Student: The target is UPF0235 protein CJD35_18490, and numbering runs sequentially along each chain shown.

Target: MARPKVSCPPRADILALVDGAGRLPVRVTPNASADAITLATADGILHVRTTATPEGGKANEAVLKLLAAALGQPVSALELLRGSTGRNKIVRVI

Starting antibody Fv: VH: EVQLVESGGGLVQPGGSLKLSCAASGFTFSDHYMNWVRQAPGKGLEWVARILNWDTDYDTYYADSVKDRFTISRDDSKNTAYLQMNNLKTEDTAVYYCARVSGDEEDPGFYWGQGTLVTVSS VL: QTVVTQEPSLTVSPGGTVTLTCGSSTGAGARLPQANWVQQKPGQAPRGLIGSATNRYSGTPARFSGSLLGGKAALTLSGVQPEDEAEYYCLLVYRQRWVFGGGTKLTVL

Folding the sequences together gives this model.
């Protein structure tokens, strides 16, 4: 069964945030009422809202799954480089 | 109220060094990335450097014109960003601003300091 | 080598309407939907006006509006006031670098 589509910006707009080393800065809001991806104003940060809780790495796993879906890539193509315990994260996008 | 206050500007000879400070207040400094922007007399705005925050291991980015001569840093316990400028050249003469922009729904805004003048002259 | 292009100068009469544009011929053009507009009045620090191409920052007068037009970001001033005489910069954030346009000098005559 297909899942409902998450509100997110076009793939090209997300990719334009990726730096020359393949890194994507993300700011996460856990425990949100719905999953969503939105663009930040001027700061080069992608905002990700997830229903997942912050504990036990659940928000991290949810963020990678949401980004993979938005980019049309398998989760295994993404790697959390920084911010495992904080709201600001760096994700490698291959 | 959000405030950014630059200091440390002055007159310096070519080849010299100077360290700028940006004192921040009115927001949670450690949650935000910080940027330095400069403006040469009669010219437009030129981005200089960016530093990320503790969550992102304080990663830094530089304009090509200043790479390897300038170092951006921060001290979150003092709510202060810094720009160490080495081997200064006359083309580095400018007003230097610090700036913070946020797309955070709870803390949106694009804030600038008043600037500090750096003059590099014999 | 990313370039953000703006008109060098524009003139408008008080009460008139003017549109400033911001474009890029490079990959940074994908960031135009998230453009920032920055105002700088003579002798003053810059001030953020608009983010995400269309959203006014707090304190930005309603006569300033942002839009996307034909592959460019646009800043429209309707009912221009004498105090709007300033330089206006477009800012794109591309690959973690801030990229400013050359600025548009707006003269109100």

Tutor: All the structures and binding changes here come from computer predictions, and none is measured.

Student: Does the VH D55G + VL Q96S variant retain less affinity than the starting design?

Tutor: Yes, it is predicted to retain less. VH D55 hydrogen-bonds to target G83 and N88, and VL Q96 to the backbone of target L17 and G44. Shorter side chains probably sacrifice some of these bonds, but the variant cannot be placed reliably, and neither edit can be blamed alone. The start remains the working design.

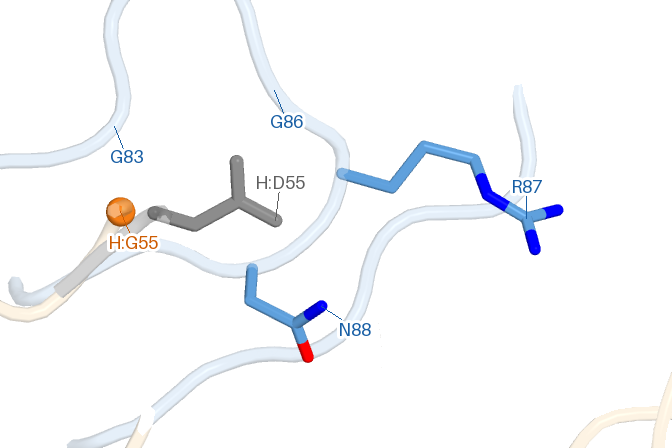
VH D55G is shown with target G83, G86, R87 and N88, with the old side chain in gray, the new residue in orange and the target in blue. Throughout, dashed lines are the polar contacts of just the one model drawn; some don't hold up in repeat predictions, and the text doesn't count them.

Student: What does VH V101L do to binding?

Tutor: Nothing notable; predicted binding holds steady. Leucine rests against target A42 and D43 as valine does, so there seems to be room for one more carbon, although VH R50 loses its salt bridge to target D43. Valine stays.

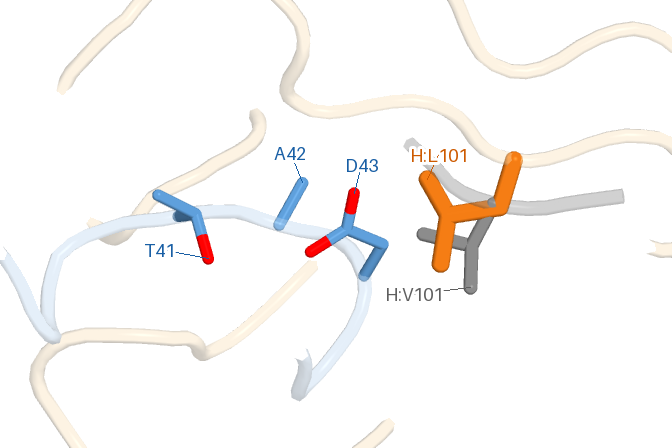
VH V101L is shown with target T41, A42 and D43.

Student: If we introduce VH V101E, should we expect the binder to improve?

Tutor: No, expect a steep decline. There is no trustworthy pose to inspect, but the edit puts a negative charge where valine touches acidic target D43. Since leucine is tolerated, repulsion or the cost of burying a charge is a likelier cause than size.

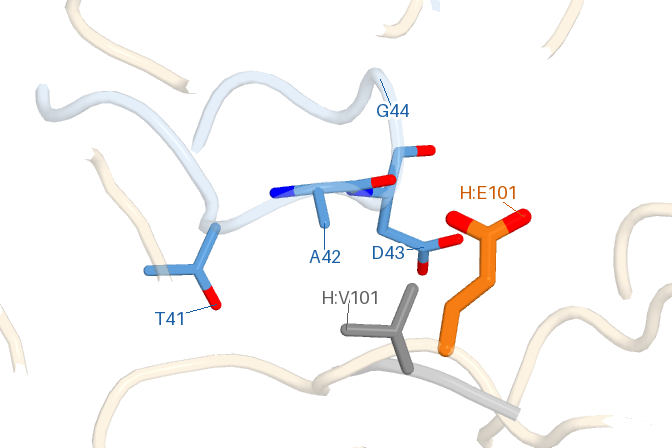
VH V101E, laid onto the earlier design's pose, is shown with target T41 through G44.

Student: What outcome would you anticipate for VH W54K?

Tutor: A predicted improvement, so the edit joins the working design. This CDR-H2 tryptophan only grazes target T85 and G86, and lysine makes no lasting contact, while the salt bridge from VH R50 to target D43 drops out. The contacts don't explain the gain, though lysine may suit a position with little to bury.

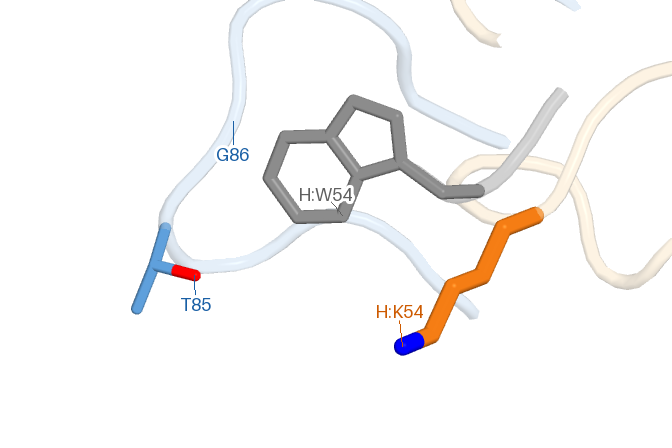
VH W54K is shown with target T85 and G86.

Student: After VL V93L, how well does this binder bind?

Tutor: Probably far less well than before. The CDR-L3 valine sits against target G44, and with leucine no dependable pose emerges. Glycine has no side chain, so this packing is directly against backbone, which may leave no room for a longer residue.

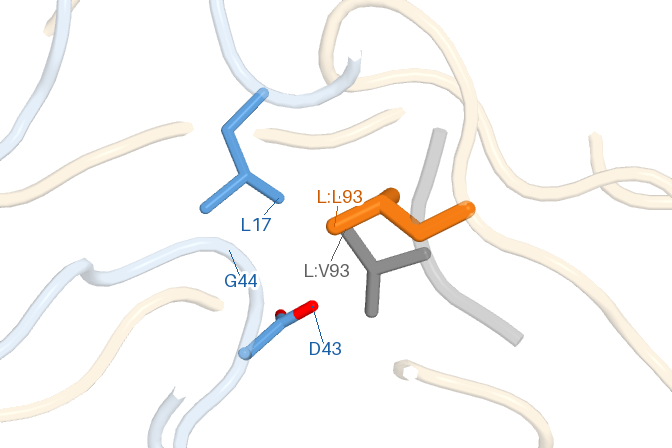
VL V93L is shown with target L17, D43 and G44.

Student: Tell me what VL Q96N does to affinity for the target.

Tutor: It lowers predicted affinity. Glutamine hydrogen-bonds to the backbone of target L17 and G44 and lies against target P25, whereas asparagine merely brushes P25. VH Y61 also loses its hold on target D19, and new contacts from VH D31 and D55 don't compensate. Asparagine offers the same amide on a chain one carbon shorter, so reach appears to matter.

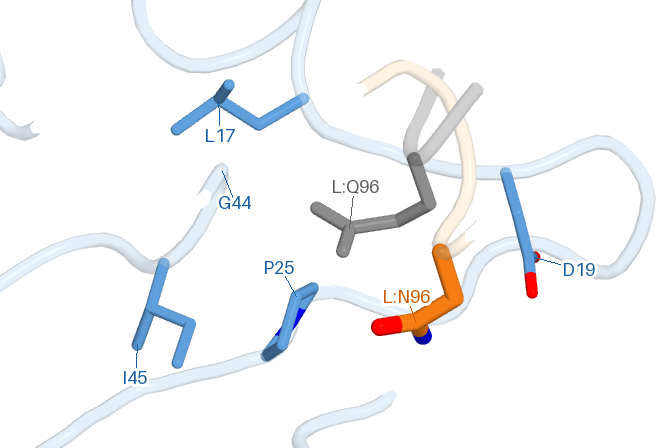
VL Q96N is shown with target L17, D19, P25 and G44.

Student: Does the VL R31G variant retain less affinity than the working design?

Tutor: No, it is predicted to hold more, and the edit is carried forward. The CDR-L1 arginine leans on target A16, which glycine hardly reaches. In exchange, VL P33 meets target D13 and VL Q96 meets target D19. Removing a bulky side chain may let the loop settle closer to the target's helix.

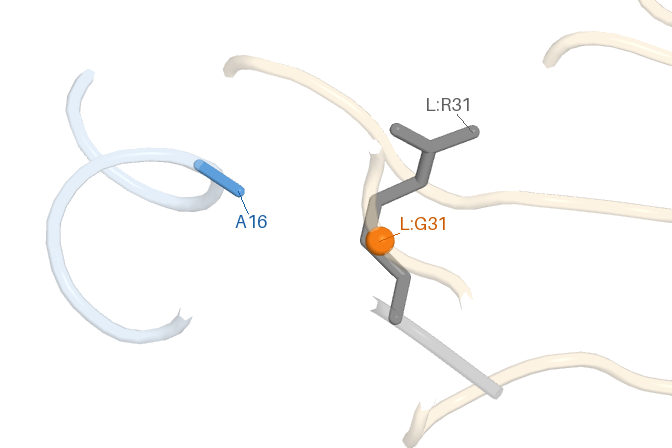
VL R31G is shown with target A16.

Student: What does VL Y94Q do to binding?

Tutor: It greatly weakens modelled binding. Tyrosine covers A16 on that target helix, while glutamine only skims it, and VH Y33 loses contact with target D43. A broad aromatic ring probably shields alanine's methyl group better than a flexible polar chain can.

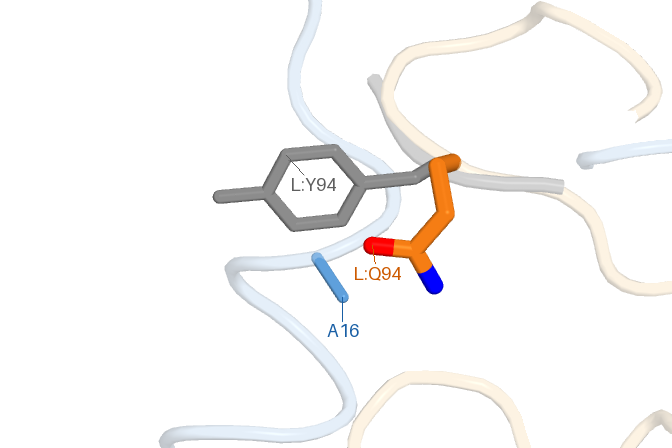
VL Y94Q is shown with target A16.

Student: If we introduce VH T56G + VH D104Q, should we expect an improvement?

Tutor: Yes, improvement is expected, and both edits enter the working design. Each actually gives up contact: glycine largely loses threonine's packing against target I90, and glutamine loses aspartate's salt bridges to target R27 and R87, only brushing R27 and N88. VH Y33 also leaves target D43. However, VH E106 now pairs with target R27, the backbone of VH K54 bonds to target R82, and VL V93 touches target D43. The loops may be rearranging favorably, but the credit can't be divided between the edits.

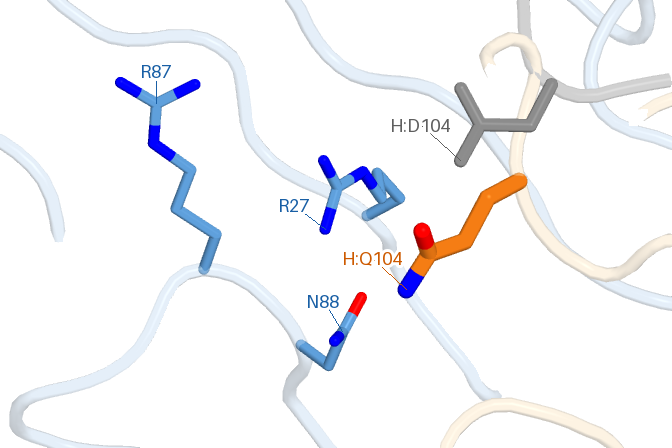
VH D104Q is shown with target R27, R87 and N88.

Student: What would you anticipate from VH S102I + VL Q96V?

Tutor: A large decline in predicted binding, with no reliable bound structure. Valine's side chain cannot make glutamine's hydrogen bonds to target L17 and G44, which fits the earlier declines at VL 96. But isoleucine also adds bulk where serine just reaches target A42 and D43, so either edit or both could be responsible.

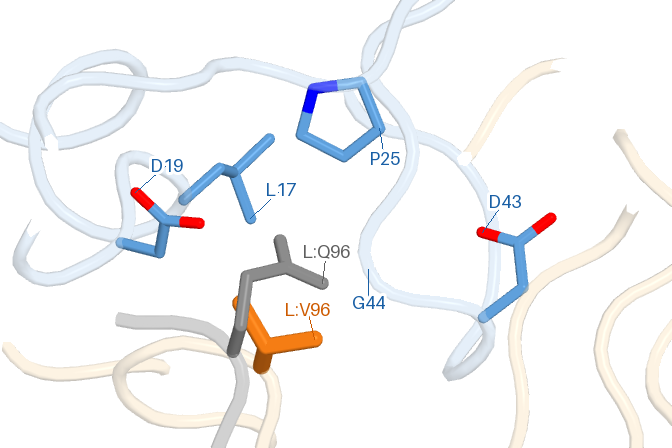
VL Q96V is shown with target L17, D19, P25, D43 and G44.

Student: After VL Q34N, how well does it bind?

Tutor: Probably less well than before, by the prediction. In the working design, this glutamine hydrogen-bonds to the backbone of target L39, T41, G44 and I45, and nestles against L39 and A42. Asparagine keeps only glancing contacts. As at VL 96, the shorter amide seems unable to span the gap.

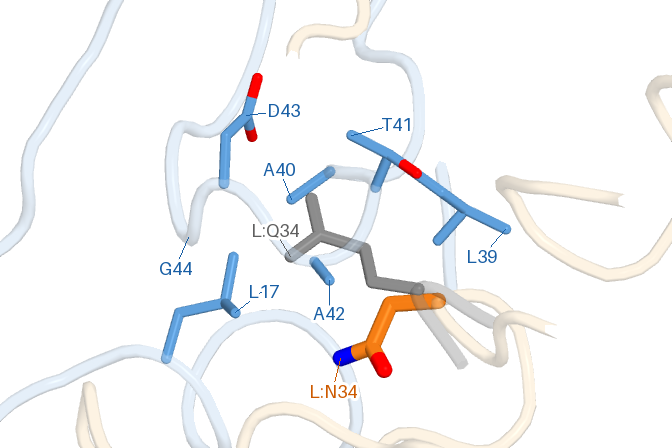
VL Q34N is shown with target L17 and L39 through G44.

Student: Tell me what VH Q104T does to affinity.

Tutor: It leaves computed affinity about unchanged. Threonine rests against target R27, which glutamine only brushes, but a closer contact need not bring a net benefit. The working design keeps glutamine.

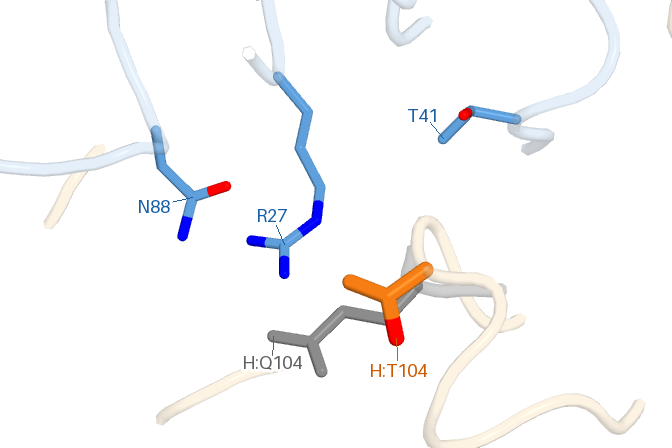
VH Q104T is shown with target R27, T41 and N88.

Student: Does the VH V101H + VL G29H variant retain less affinity than the working design?

Tutor: Yes, it is predicted to retain far less. VH H101 touches target A42 as well as valine's partner D43, and VL H29 presses against target D13, which glycine scarcely meets. Meanwhile, the backbone bond from VH K54 to target R82 disappears. The contacts don't readily explain so large a fall; either ring might crowd the interface, but their effects aren't separated.

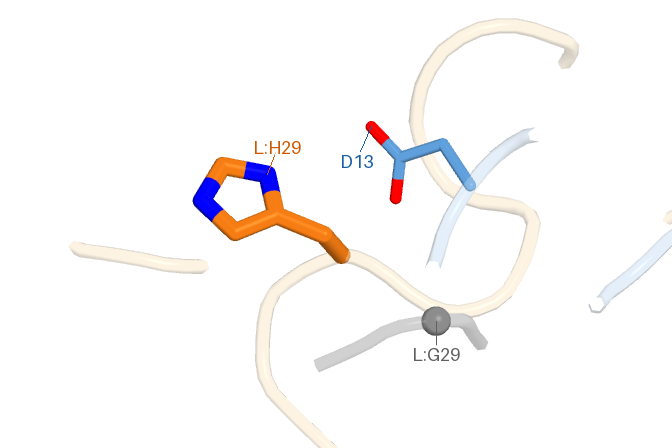
VL G29H is shown with target D13, with the old binder laid onto the new pose.

Student: What does VL V93W do to binding?

Tutor: It sharply weakens predicted binding. Tryptophan keeps valine's contacts with target D43 and G44, adds target A42, and even hydrogen-bonds to D43. Its neighbors lose out, though: VL Q34 shifts its packing from target A42 to L17, and VL Y94 comes off target A16. Together with the leucine result, this suggests a space too tight for residues larger than valine.

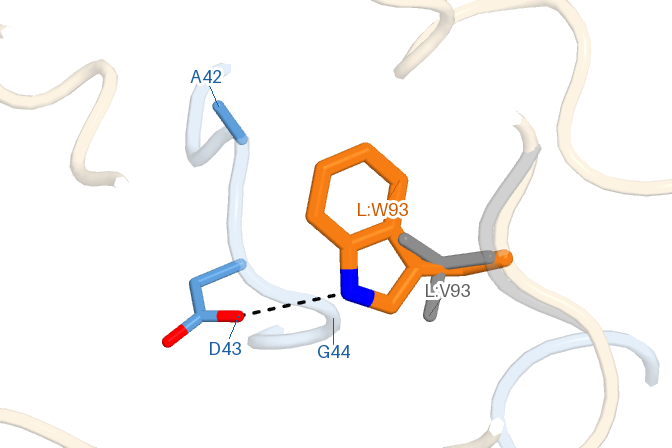
VL V93W is shown with target A42, D43 and G44.

Student: If we introduce VL S52M, should we expect the binder to improve?

Tutor: No, expect a decline. This CDR-L2 serine hydrogen-bonds to the backbone of target A40. Methionine trades that bond for packing along target L39 through A42, and VH E105 also meets A40. But VL Q34 loses its contact with target A42 and its bonds to target G44 and I45. The added packing seems to be worth less than the hydrogen bonds it displaces.

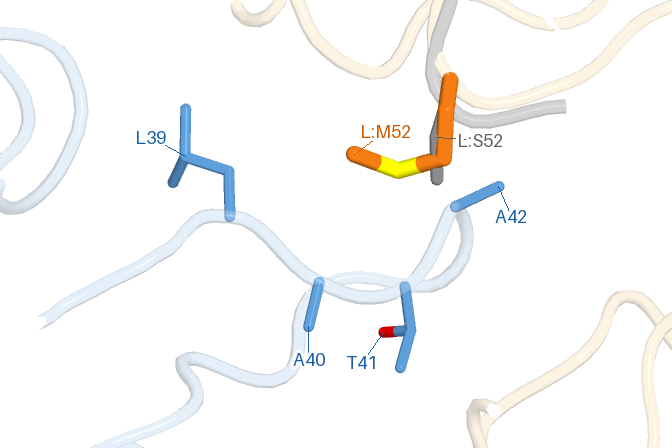
VL S52M is shown with target L39, A40, T41 and A42.

Student: What outcome would you anticipate for VH Y33L?

Tutor: A decline in modelled binding. The CDR-H1 tyrosine lies against target I45, while leucine meets target D43 instead. New contacts form elsewhere, but VL P33 leaves target D13, VL Q34 leaves target A42, and VH R50 loses its salt bridge. That bridge disappears without harm in other variants, so losing the ring against I45, with the shifts that accompany it, is the likelier cause.

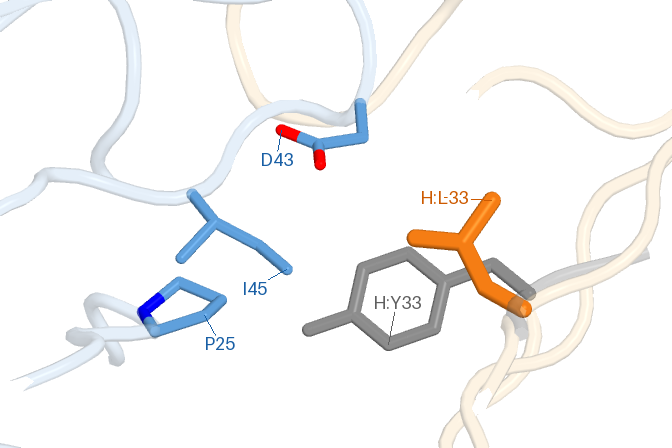
VH Y33L is shown with target P25, D43 and I45.

Student: Which design comes out best overall?

Tutor: The working design carrying VH W54K + VH T56G + VH D104Q + VL R31G. It is predicted to bind far better than the start, and its interface is modelled with confidence.

Its sequence is: VH: EVQLVESGGGLVQPGGSLKLSCAASGFTFSDHYMNWVRQAPGKGLEWVARILNKDGDYDTYYADSVKDRFTISRDDSKNTAYLQMNNLKTEDTAVYYCARVSGQEEDPGFYWGQGTLVTVSS VL: QTVVTQEPSLTVSPGGTVTLTCGSSTGAGAGLPQANWVQQKPGQAPRGLIGSATNRYSGTPARFSGSLLGGKAALTLSGVQPEDEAEYYCLLVYRQRWVFGGGTKLTVL

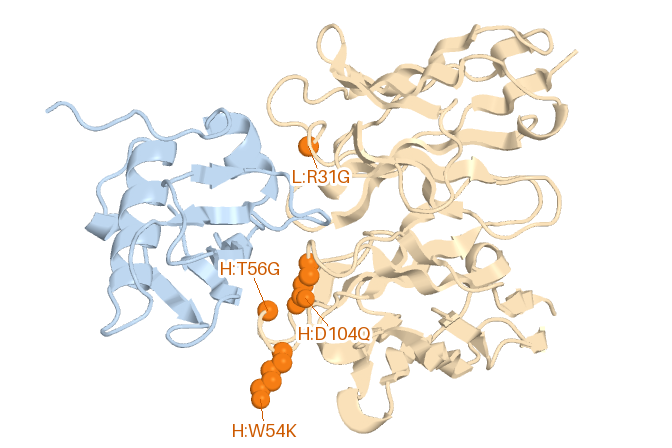
The whole final complex is shown with the target in pale blue, the binder in pale orange and the side chains that differ from the start as orange spheres.

Student: So what does this target want from a binder?

Tutor: The predictions favor a close fit around the target loop from L39 to I45, with hydrogen bonds to its backbone. That calls for the full reach of glutamine at VL 34 and VL 96, and a small, polar serine at VL 52. Against the same loop they favor compact valine at VL 93, valine or leucine at VH 101, and tyrosine at VH 33. At the target helix bearing A16, they prefer tyrosine at VL 94 and glycine at VL 31.

Around that core, VH D57, D59 and E106 pair with target R82, R23 and R27 respectively, though no variant tests those acidic residues directly. Lysine is preferred to tryptophan at VH 54, and glycine at VH 56 does well together with neutral glutamine or threonine at VH 104.

The predictions argue against a negative charge at VH 101 beside target D43, shortening either VL glutamine, removing the ring at VH 33 or VL 94, and adding bulk at VL 93 or VL 52, even when the larger residue touches more of the target.